Substitutions in a minibinder against a Flavobacterium YchJ-like protein

The target is a YchJ-like middle NTF2-like domain-containing protein from Flavobacterium, and the sequence used may represent one domain of it. Its binding site spans helices, strands and loops, mixing aromatic side chains with charged ones.

Target sequence: MEKSRLMENKCFCDTGLLFKDCCGLYLEGNQKAPSALALMRSRYSAYATHNADYLLETTYIAERKYYSKSEILKWATSNRWQKLEILSFTESTVEFKAYFLNAENKPQTHYEFSTFKFENGAWFYVDGKFE

The binder has 64 residues and meets the target through two helices and a C-terminal loop.

Starting binder: SKEEAKALIKAHQRRINELLDILLENKGKFPSKGLEEYYQREVHETKDKKFALYEEYGILYPMF

The two are predicted to dock like this:
């Protein structure tokens, strides 16, 4: 099964841990991400594994109206995710660069300063500053 | 046009960035809840405009 081989690979989020011991814990629903940083890393891994449900569920409820499962899947599947670089973080913010190849196989870098909210025992993505 | 829409989307994102800066810099320090709520509402109104353009023109939007 593709899932079991994936679990023994290094995590997409570049912590150097195995996926099963890193973002896999959160994507499989065994645990909630314990910090904004862990949530951001797991959301990157969700893009890399095309997990639109996780991306919607971890988006703050007031912001979900802007997103649809089909549009998330289209974005996730049209890009080849290469690398995540964490630049800085606080309790509720993460500054990062995501590296990927677009649908035309051209390298792209997405810089973002993201904000997160802890509510009802879980972390949620709220907003991002980017250029 | 689609190119004009992309330019407007970028302008809205710059405004959102400015509003988020205000909210972050003044977290816990706003002179009133009313002023904080005003800026929070401005963020959502600007996001409404931005996402309407993505939808109207079929532009694929980044989702992080």
């Amino acid at each position: 099964m593709e899932k079991s081989r994936l679990m023994e690979n290094k995590c997409f989020c570049d912590t150097g841990l195995l996926f099963k011991d890193c973002c896999g814990l959160y994507l499989e629903g065994n645990q909630k991400a314990p910090s904004a940083l862990a949530l951001m890393r797991s959301r990157y891994s969700a893009y890399a594994t095309h997990n639109a449900d996780y991306l919607l569920e971890t988006t703050y409820i007031a912001e979900r109206k802007y997103y649809s499962k089909s549009e998330i899947l289209k974005w996730a599947t049209s890009n080849r995710w290469q690398k995540l670089e964490i630049l800085s973080f606080t309790e509720s913010t993460v500054e990062f660069k995501a590296y990927f190849l677009n649908a035309e196989n051209k390298p792209q870098t997405h810089y973002e300063f993201s904000t997160f909210k802890f509510e009802n025992g879980a972390w949620f993505y709220v907003d991002g500053k980017f250029e | 046009s689609k190119e004009e829409a992309k330019a407007l989307i970028k302008a809205h994102q710059r405004r959102i960035n400015e509003l988020l800066d205000i909210l972050l810099e003044n977290k816990g320090k706003f002179p009133s809840k009313g002023l904080e709520e005003y800026y929070q509402r401005e963020v959502h109104e600007t996001k409404d405009k931005k996402f309407a353009l993505y939808e109207e023109y079929g532009i694929l939007y980044p989702m992080f």

All structures and binding outcomes here are computational predictions, untested by experiment. Each mutant is made from, and compared with, the current lead, which is the best design so far and initially the starting binder. Substitutions are always in the binder.

Q: What happens when Asp48Gln in helix 2 is combined with Phe64Lys at the C-terminus?

A: Computed binding goes down sharply, and neither substitution is kept. Asp48 hydrogen-bonds to target Tyr66, which Gln48 only grazes. Phe64 lies against target Tyr47, Trp81, Phe96, Ala98 and His110, whereas lysine rests on Phe96, His110 and Glu112. A charge may be unwelcome in this largely aromatic pocket, although the pair cannot show how much each substitution costs.

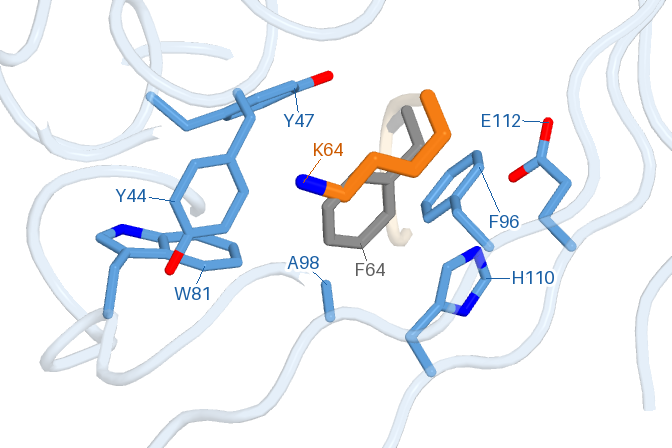
Phe64Lys, with the old side chain in gray, the new one in orange and target residues, including Tyr47, Trp81, Phe96 and His110, in blue. Only one of the repeated predictions is pictured each time, with dashes for its possible hydrogen bonds; the text follows the consensus of the predictions, so the two can differ.

Q: How does Lys47Arg, in helix 2, compare with the current lead?

A: It underperforms in silico by a wide margin and is dropped. Like lysine, arginine forms salt bridges with target Glu63 and Asp127 and leans on Tyr66. It also presses against Asp127, while binder Pro62 loses touch with target Phe130. These small differences do not explain so large a fall.

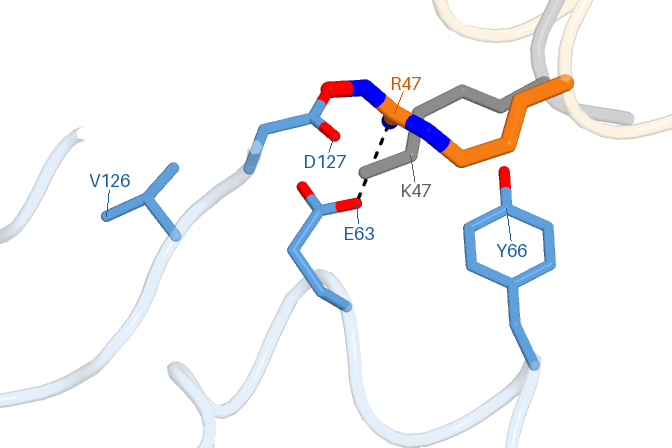
Lys47Arg beside target Glu63, Tyr66 and Asp127.

Q: What does Phe64Lys do on its own?

A: Computed binding goes down, so Phe64 stays. The backbone at this position still hydrogen-bonds to target Tyr47, but the side chain trades the aromatic pocket for target Tyr125. Binder Met63 also loses its backbone hydrogen bond to target Tyr47. A plausible reading is that the charged side chain unsettles the end of the loop.

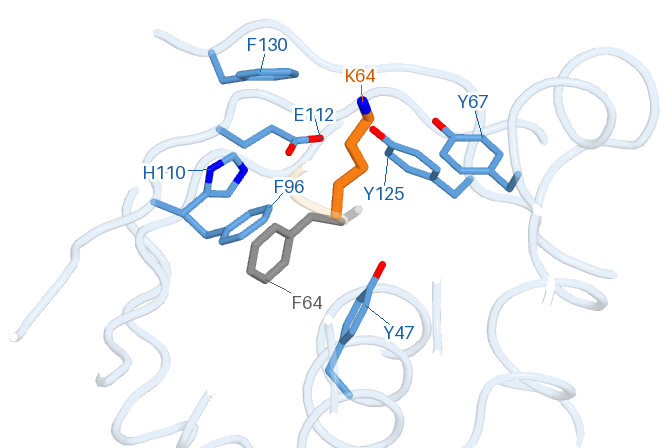
Phe64Lys with target Tyr47, Phe96, His110 and Tyr125.

Q: How does the binder respond to Phe51Met in helix 2?

A: This mutant underperforms in silico and is set aside. The phenylalanine ring lies against target Tyr66 and Tyr67, while methionine reaches only Tyr66. A broad, rigid ring probably covers these neighbouring tyrosines better than a narrow, flexible chain.

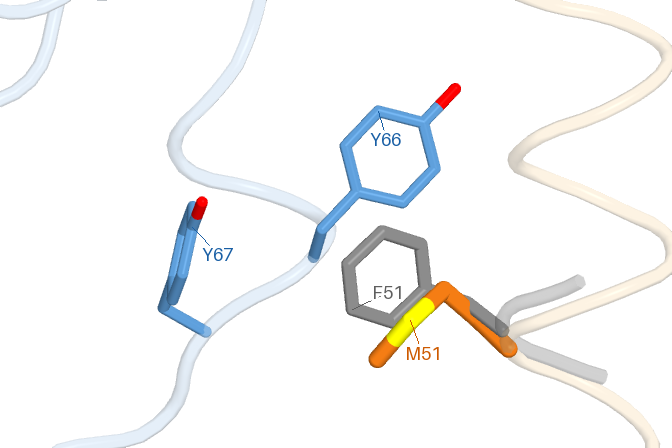
Phe51Met next to target Tyr66 and Tyr67.

Q: What follows from Asn17Arg in helix 1?

A: Computed binding falls, leaving the current lead in place. Asn17 hydrogen-bonds to the backbone of target Phe130. Arginine keeps the contact with target Lys129 but exchanges that bond for a salt bridge to Glu131, and binder Gln13 loses its bond to the backbone of target Gly128. The new charge pair seems a poor trade for hydrogen bonds to the target's main chain.

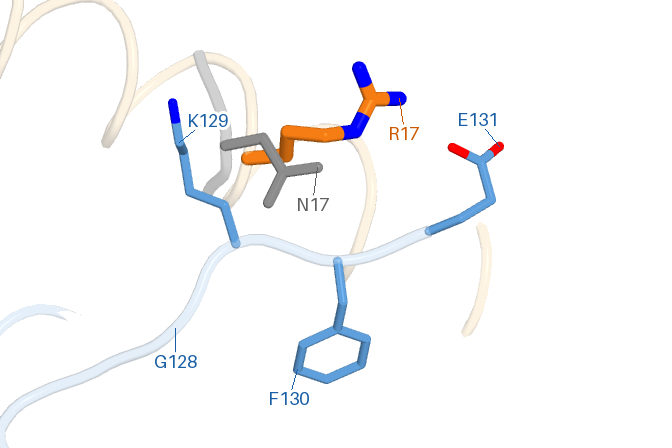
Asn17Arg alongside target Gly128, Lys129, Phe130 and Glu131.

Q: How do His44Tyr in helix 2 and Met63Ser in the terminal loop fare together?

A: Computed binding is about the same, and the pair is not adopted. Tyr44 reproduces histidine's contacts with target Glu63 and Tyr66. Ser63 gives up methionine's packing against target Tyr47, Ile72 and Trp75, but adds a side-chain hydrogen bond to Tyr47 and a backbone one to Trp75. Polar contacts may make up for the lost nonpolar surface.

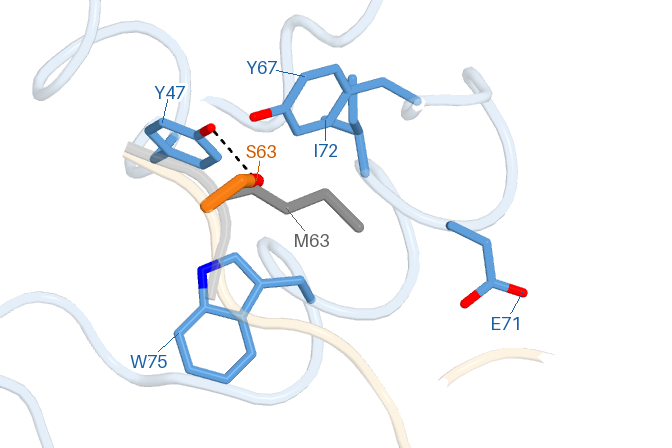
Met63Ser among target Tyr47, Tyr67, Ile72 and Trp75.

Q: What is the effect of Phe64Ile at the end of the chain?

A: The mutant is roughly level with the current lead in silico and does not replace it. Isoleucine touches the same target residues, Tyr47, Trp81, Phe96, Ala98 and His110, although the backbone hydrogen bond to Tyr47 is lost. In this setting, a branched hydrophobic side chain appears able to stand in for the ring.

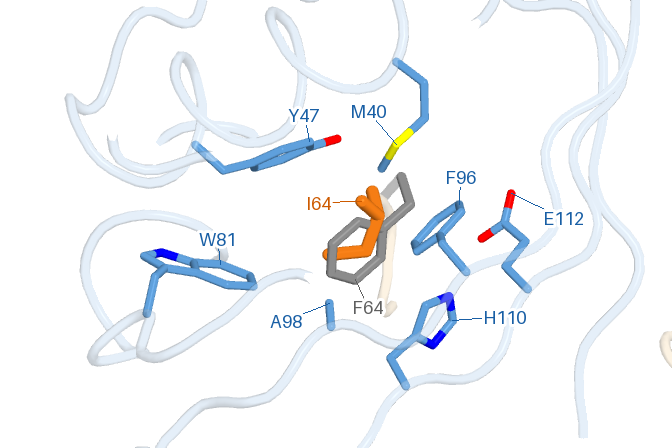
Phe64Ile with target Tyr47, Trp81, Phe96, Ala98 and His110.

Q: Where does Met63Ser rank as a single substitution?

A: Computed binding holds about steady, and Met63 remains. Serine keeps the contact with target Tyr67 and the backbone bond to target Tyr47. Its hydroxyl adds a hydrogen bond to that same Tyr47, perhaps offsetting the packing lost there and at Ile72 and Trp75.

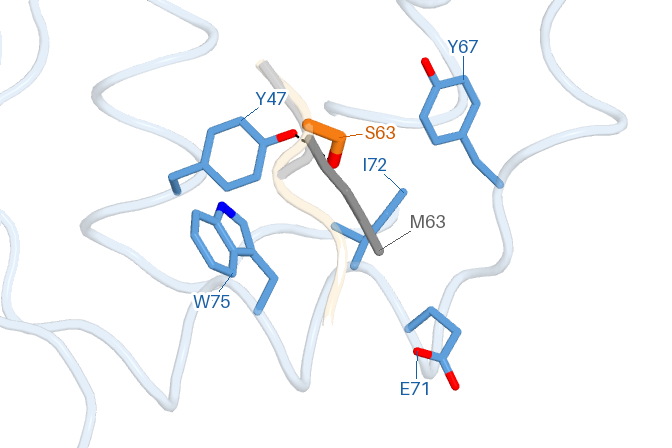
Met63Ser near target Tyr47, Tyr67, Ile72 and Trp75.

Q: What comes of pairing Lys27Gln, in the loop between the helices, with Lys47Tyr?

A: The pair underperforms in silico and is discarded. Binder position 27 has no lasting contact with the target in either form. The tyrosine at binder position 47 still meets target Tyr66, but it cannot make lysine's salt bridges to Glu63 and Asp127. Their loss is the likelier cause, though the substitutions are not tested separately.

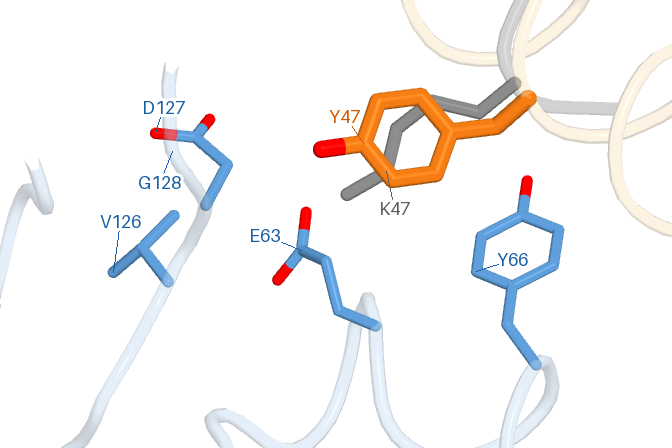
Lys47Tyr with target Glu63, Tyr66 and Asp127.

Q: How does a mutant carrying Asp21Gln in helix 1 and Lys47Met in helix 2 perform?

A: Its computed binding goes down, so neither substitution carries forward. The salt bridge from Asp21 to target Lys129 becomes a hydrogen bond. Methionine resembles lysine's hydrocarbon stem and still rests on target Tyr66, but offers no charge to Glu63 and Asp127. The loss of charge pairing on either helix could contribute.

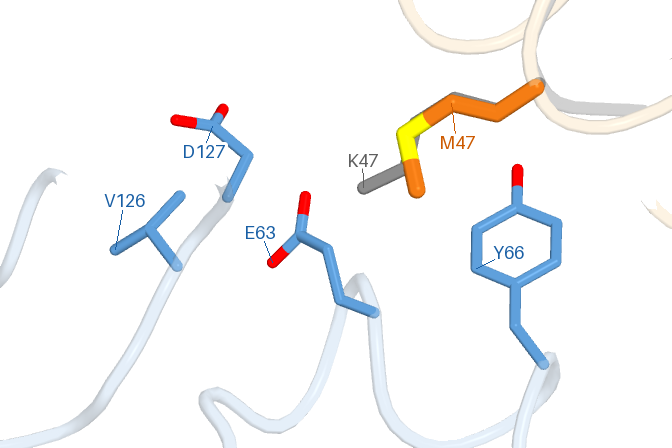
Lys47Met beside target Glu63, Tyr66 and Asp127.

Q: What happens with Phe64Ser at the C-terminus?

A: Computed binding is essentially unchanged, as is the current lead. Serine loses the aromatic pocket contacts and the backbone bond to target Tyr47, touching target Tyr125 instead. The contacts do not explain why this costs so little. The result does suggest that lysine's penalty here involves more than removal of the ring.

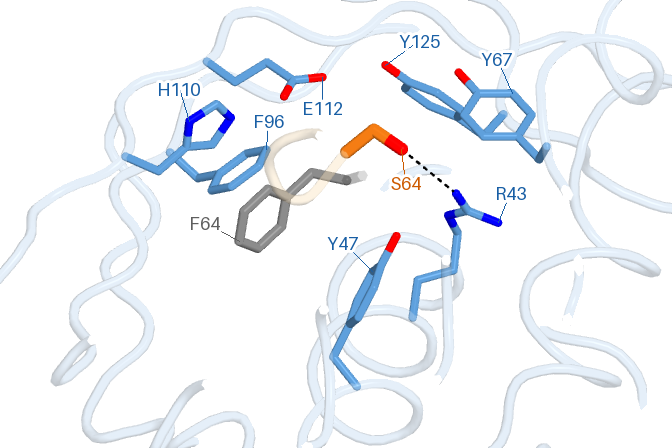
Phe64Ser with target Tyr47, Phe96, His110 and Tyr125.

Q: How does the terminal loop respond to Tyr61Met together with Phe64Gln?

A: In silico the result is a near tie, and the pair is not taken up. Met61 keeps tyrosine's contact with target Tyr67 but not with Glu71. Gln64 moves out of the pocket to target Tyr67, Tyr125 and Phe130, while binder Met63 picks up target Trp81 and His110. The methionine may be partly covering the surface that the ring vacates.

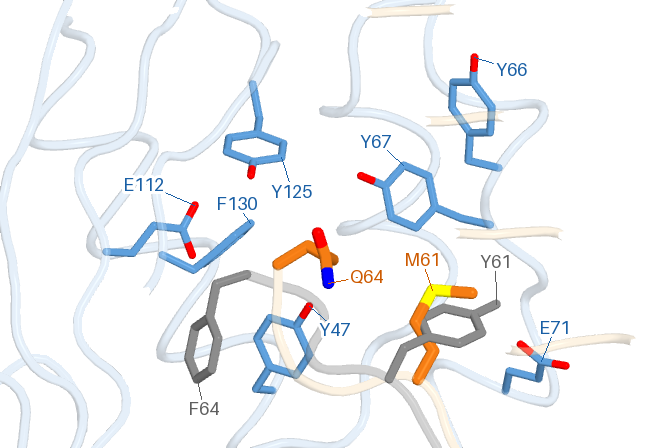
Tyr61Met and Phe64Gln with target Tyr67, Glu71, Tyr125 and Phe130.

Q: What does Lys47Thr in helix 2 do?

A: It lowers computed binding, and Lys47 is retained. Threonine still touches target Tyr66 but is short and uncharged, so the salt bridges to Glu63 and Asp127 disappear. This supports a role for positive charge here, although the arginine mutant shows that charge alone is not enough.

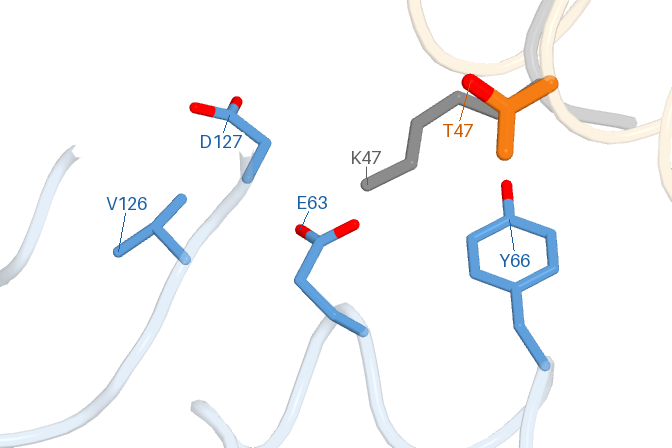
Lys47Thr near target Glu63, Tyr66 and Asp127.

Q: Where does the combination of Lys47Ser and the loop substitution Pro62Tyr stand?

A: It underperforms the current lead in silico and goes no further. Ser47 hydrogen-bonds to target Asp127 but lacks lysine's salt bridges. Pro62 sits against target Trp75, His110 and Phe130, whereas Tyr62 only brushes Trp75. The whole binder also shifts, and its Asn17 loses the bond to the backbone of target Phe130. Either substitution could be behind the movement.

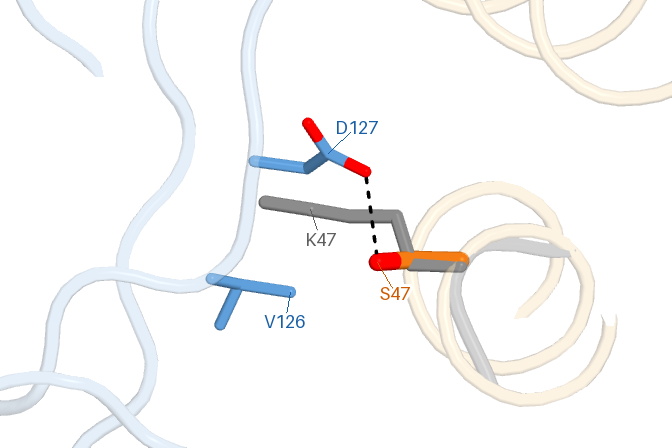
Lys47Ser beside target Val126 and Asp127, with the old binder superimposed on the new pose.

Q: What is the result of Leu20Ile in helix 1?

A: Computed binding goes up, and this mutant becomes the current lead. Isoleucine keeps leucine's contacts with target Asp127 and Lys129 and adds Gly128 between them. Nearby, binder Asp21 now packs against target Lys129, and binder Leu24 against target Phe113. Branching closer to the backbone may let the helix fit this stretch more snugly.

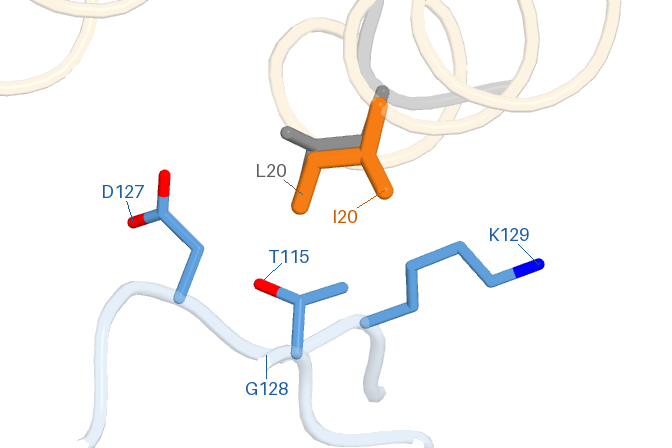
Leu20Ile against target Asp127, Gly128 and Lys129.

Q: With Ile20 in place, how does Tyr61Ala in the terminal loop fare?

A: It outperforms the current lead in silico and is carried forward. In the Ile20 design, Tyr61 lies against target Tyr67 and Glu71 and hydrogen-bonds to the backbone of Tyr66, while alanine merely skims target Trp75. Binder Met63 gains contact with target Glu71, and binder Phe64 with target Phe100, but the loop also loses backbone bonds to target Tyr47 and Tyr125. The smaller residue may let the loop settle differently, though the contacts give no clear explanation.

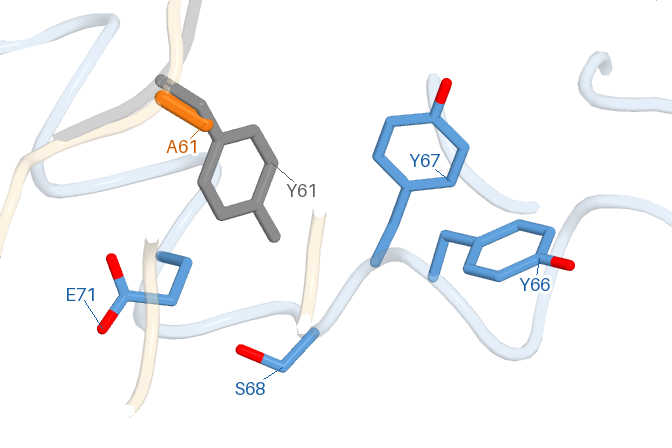
Tyr61Ala with target Tyr66, Tyr67, Ser68 and Glu71.

Q: What happens when Val43Arg and Glu55Arg are both introduced into helix 2?

A: Computed binding rises, and both substitutions join the current lead. Val43 scarcely reaches target Asp127, whereas the binder's new Arg43 forms salt bridges with target Glu63 and Asp127. Glu55 has no stable partner on the target, but Arg55 pairs with target Glu71 and hydrogen-bonds to the backbone of Tyr66. Long, positive side chains appear to suit this acidic surface, though neither substitution can be credited alone.

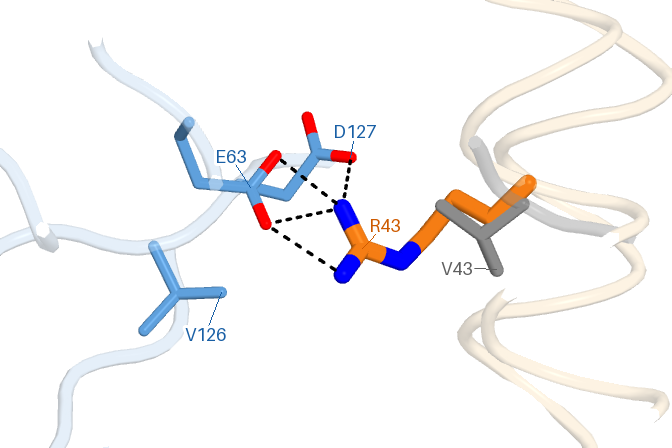
Val43Arg beside target Glu63, Val126 and Asp127.

Q: How does the current lead respond to Ile20Ala in helix 1 plus Phe64Ile at the C-terminus?

A: Computed binding drops steeply, and the pair is rejected. Ala20 leaves only a faint contact with target Lys129 where isoleucine covers Asp127 through Lys129, and binder Gln13 loses its bond to target Gly128. Ile64 keeps target Trp81, Phe96 and His110, but loses Trp75, Ala98 and Phe100, along with backbone bonds to target Arg43 and Tyr47. Phe64Ile is neutral in the starting binder, which points toward Ile20Ala, but the loop has since changed and both may matter.

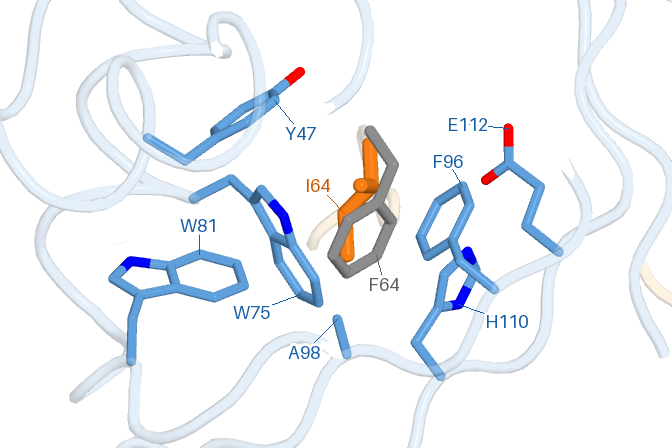
Phe64Ile among target Trp75, Trp81, Phe96, Ala98 and His110.

The best design overall carries Leu20Ile, Val43Arg, Glu55Arg and Tyr61Ala. It far outperforms the starting binder in silico, and its interface is predicted with confidence.

Final binder: SKEEAKALIKAHQRRINELIDILLENKGKFPSKGLEEYYQRERHETKDKKFALYREYGILAPMF

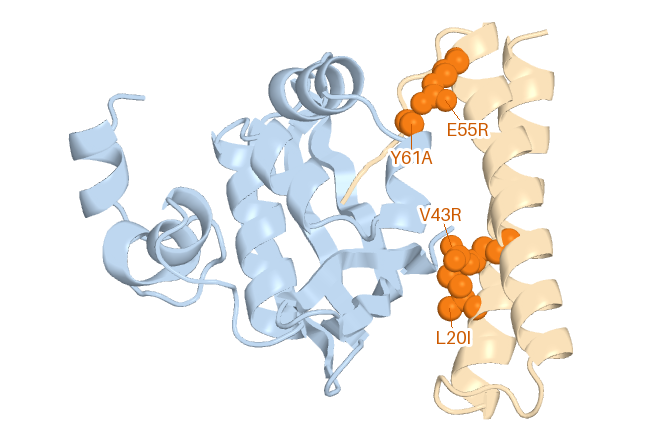
The final complex, with the target in pale blue, the binder in pale orange and the side chains that differ from the start as orange spheres.

On helix 1, the predictions favor a close fit along target Asp127 to Phe130. Isoleucine at binder position 20 supplies the packing, Gln13 and Asn17 hydrogen-bond to the target's backbone, and Asp21 pairs with target Lys129. Arginine at 17 is disfavored, and alanine at 20 probably is too.

On helix 2, they favor positive charge facing target Glu63, Glu71 and Asp127, in the form of arginines at binder positions 43 and 55, tested only together, and specifically lysine at 47. Every mutant that replaces this lysine underperforms in silico, even the one with arginine. Binder Phe51 is preferred to methionine over target Tyr66 and Tyr67, with binder His44 and Asp48 providing hydrogen bonds nearby.

In the terminal loop, the predictions favor alanine over tyrosine at binder position 61, with Leu60, Pro62, Met63 and Phe64 lying against the target's aromatic surface around Trp75. In the starting binder, position 63 accepts serine and position 64 accepts several uncharged side chains, but lysine at 64 is best avoided.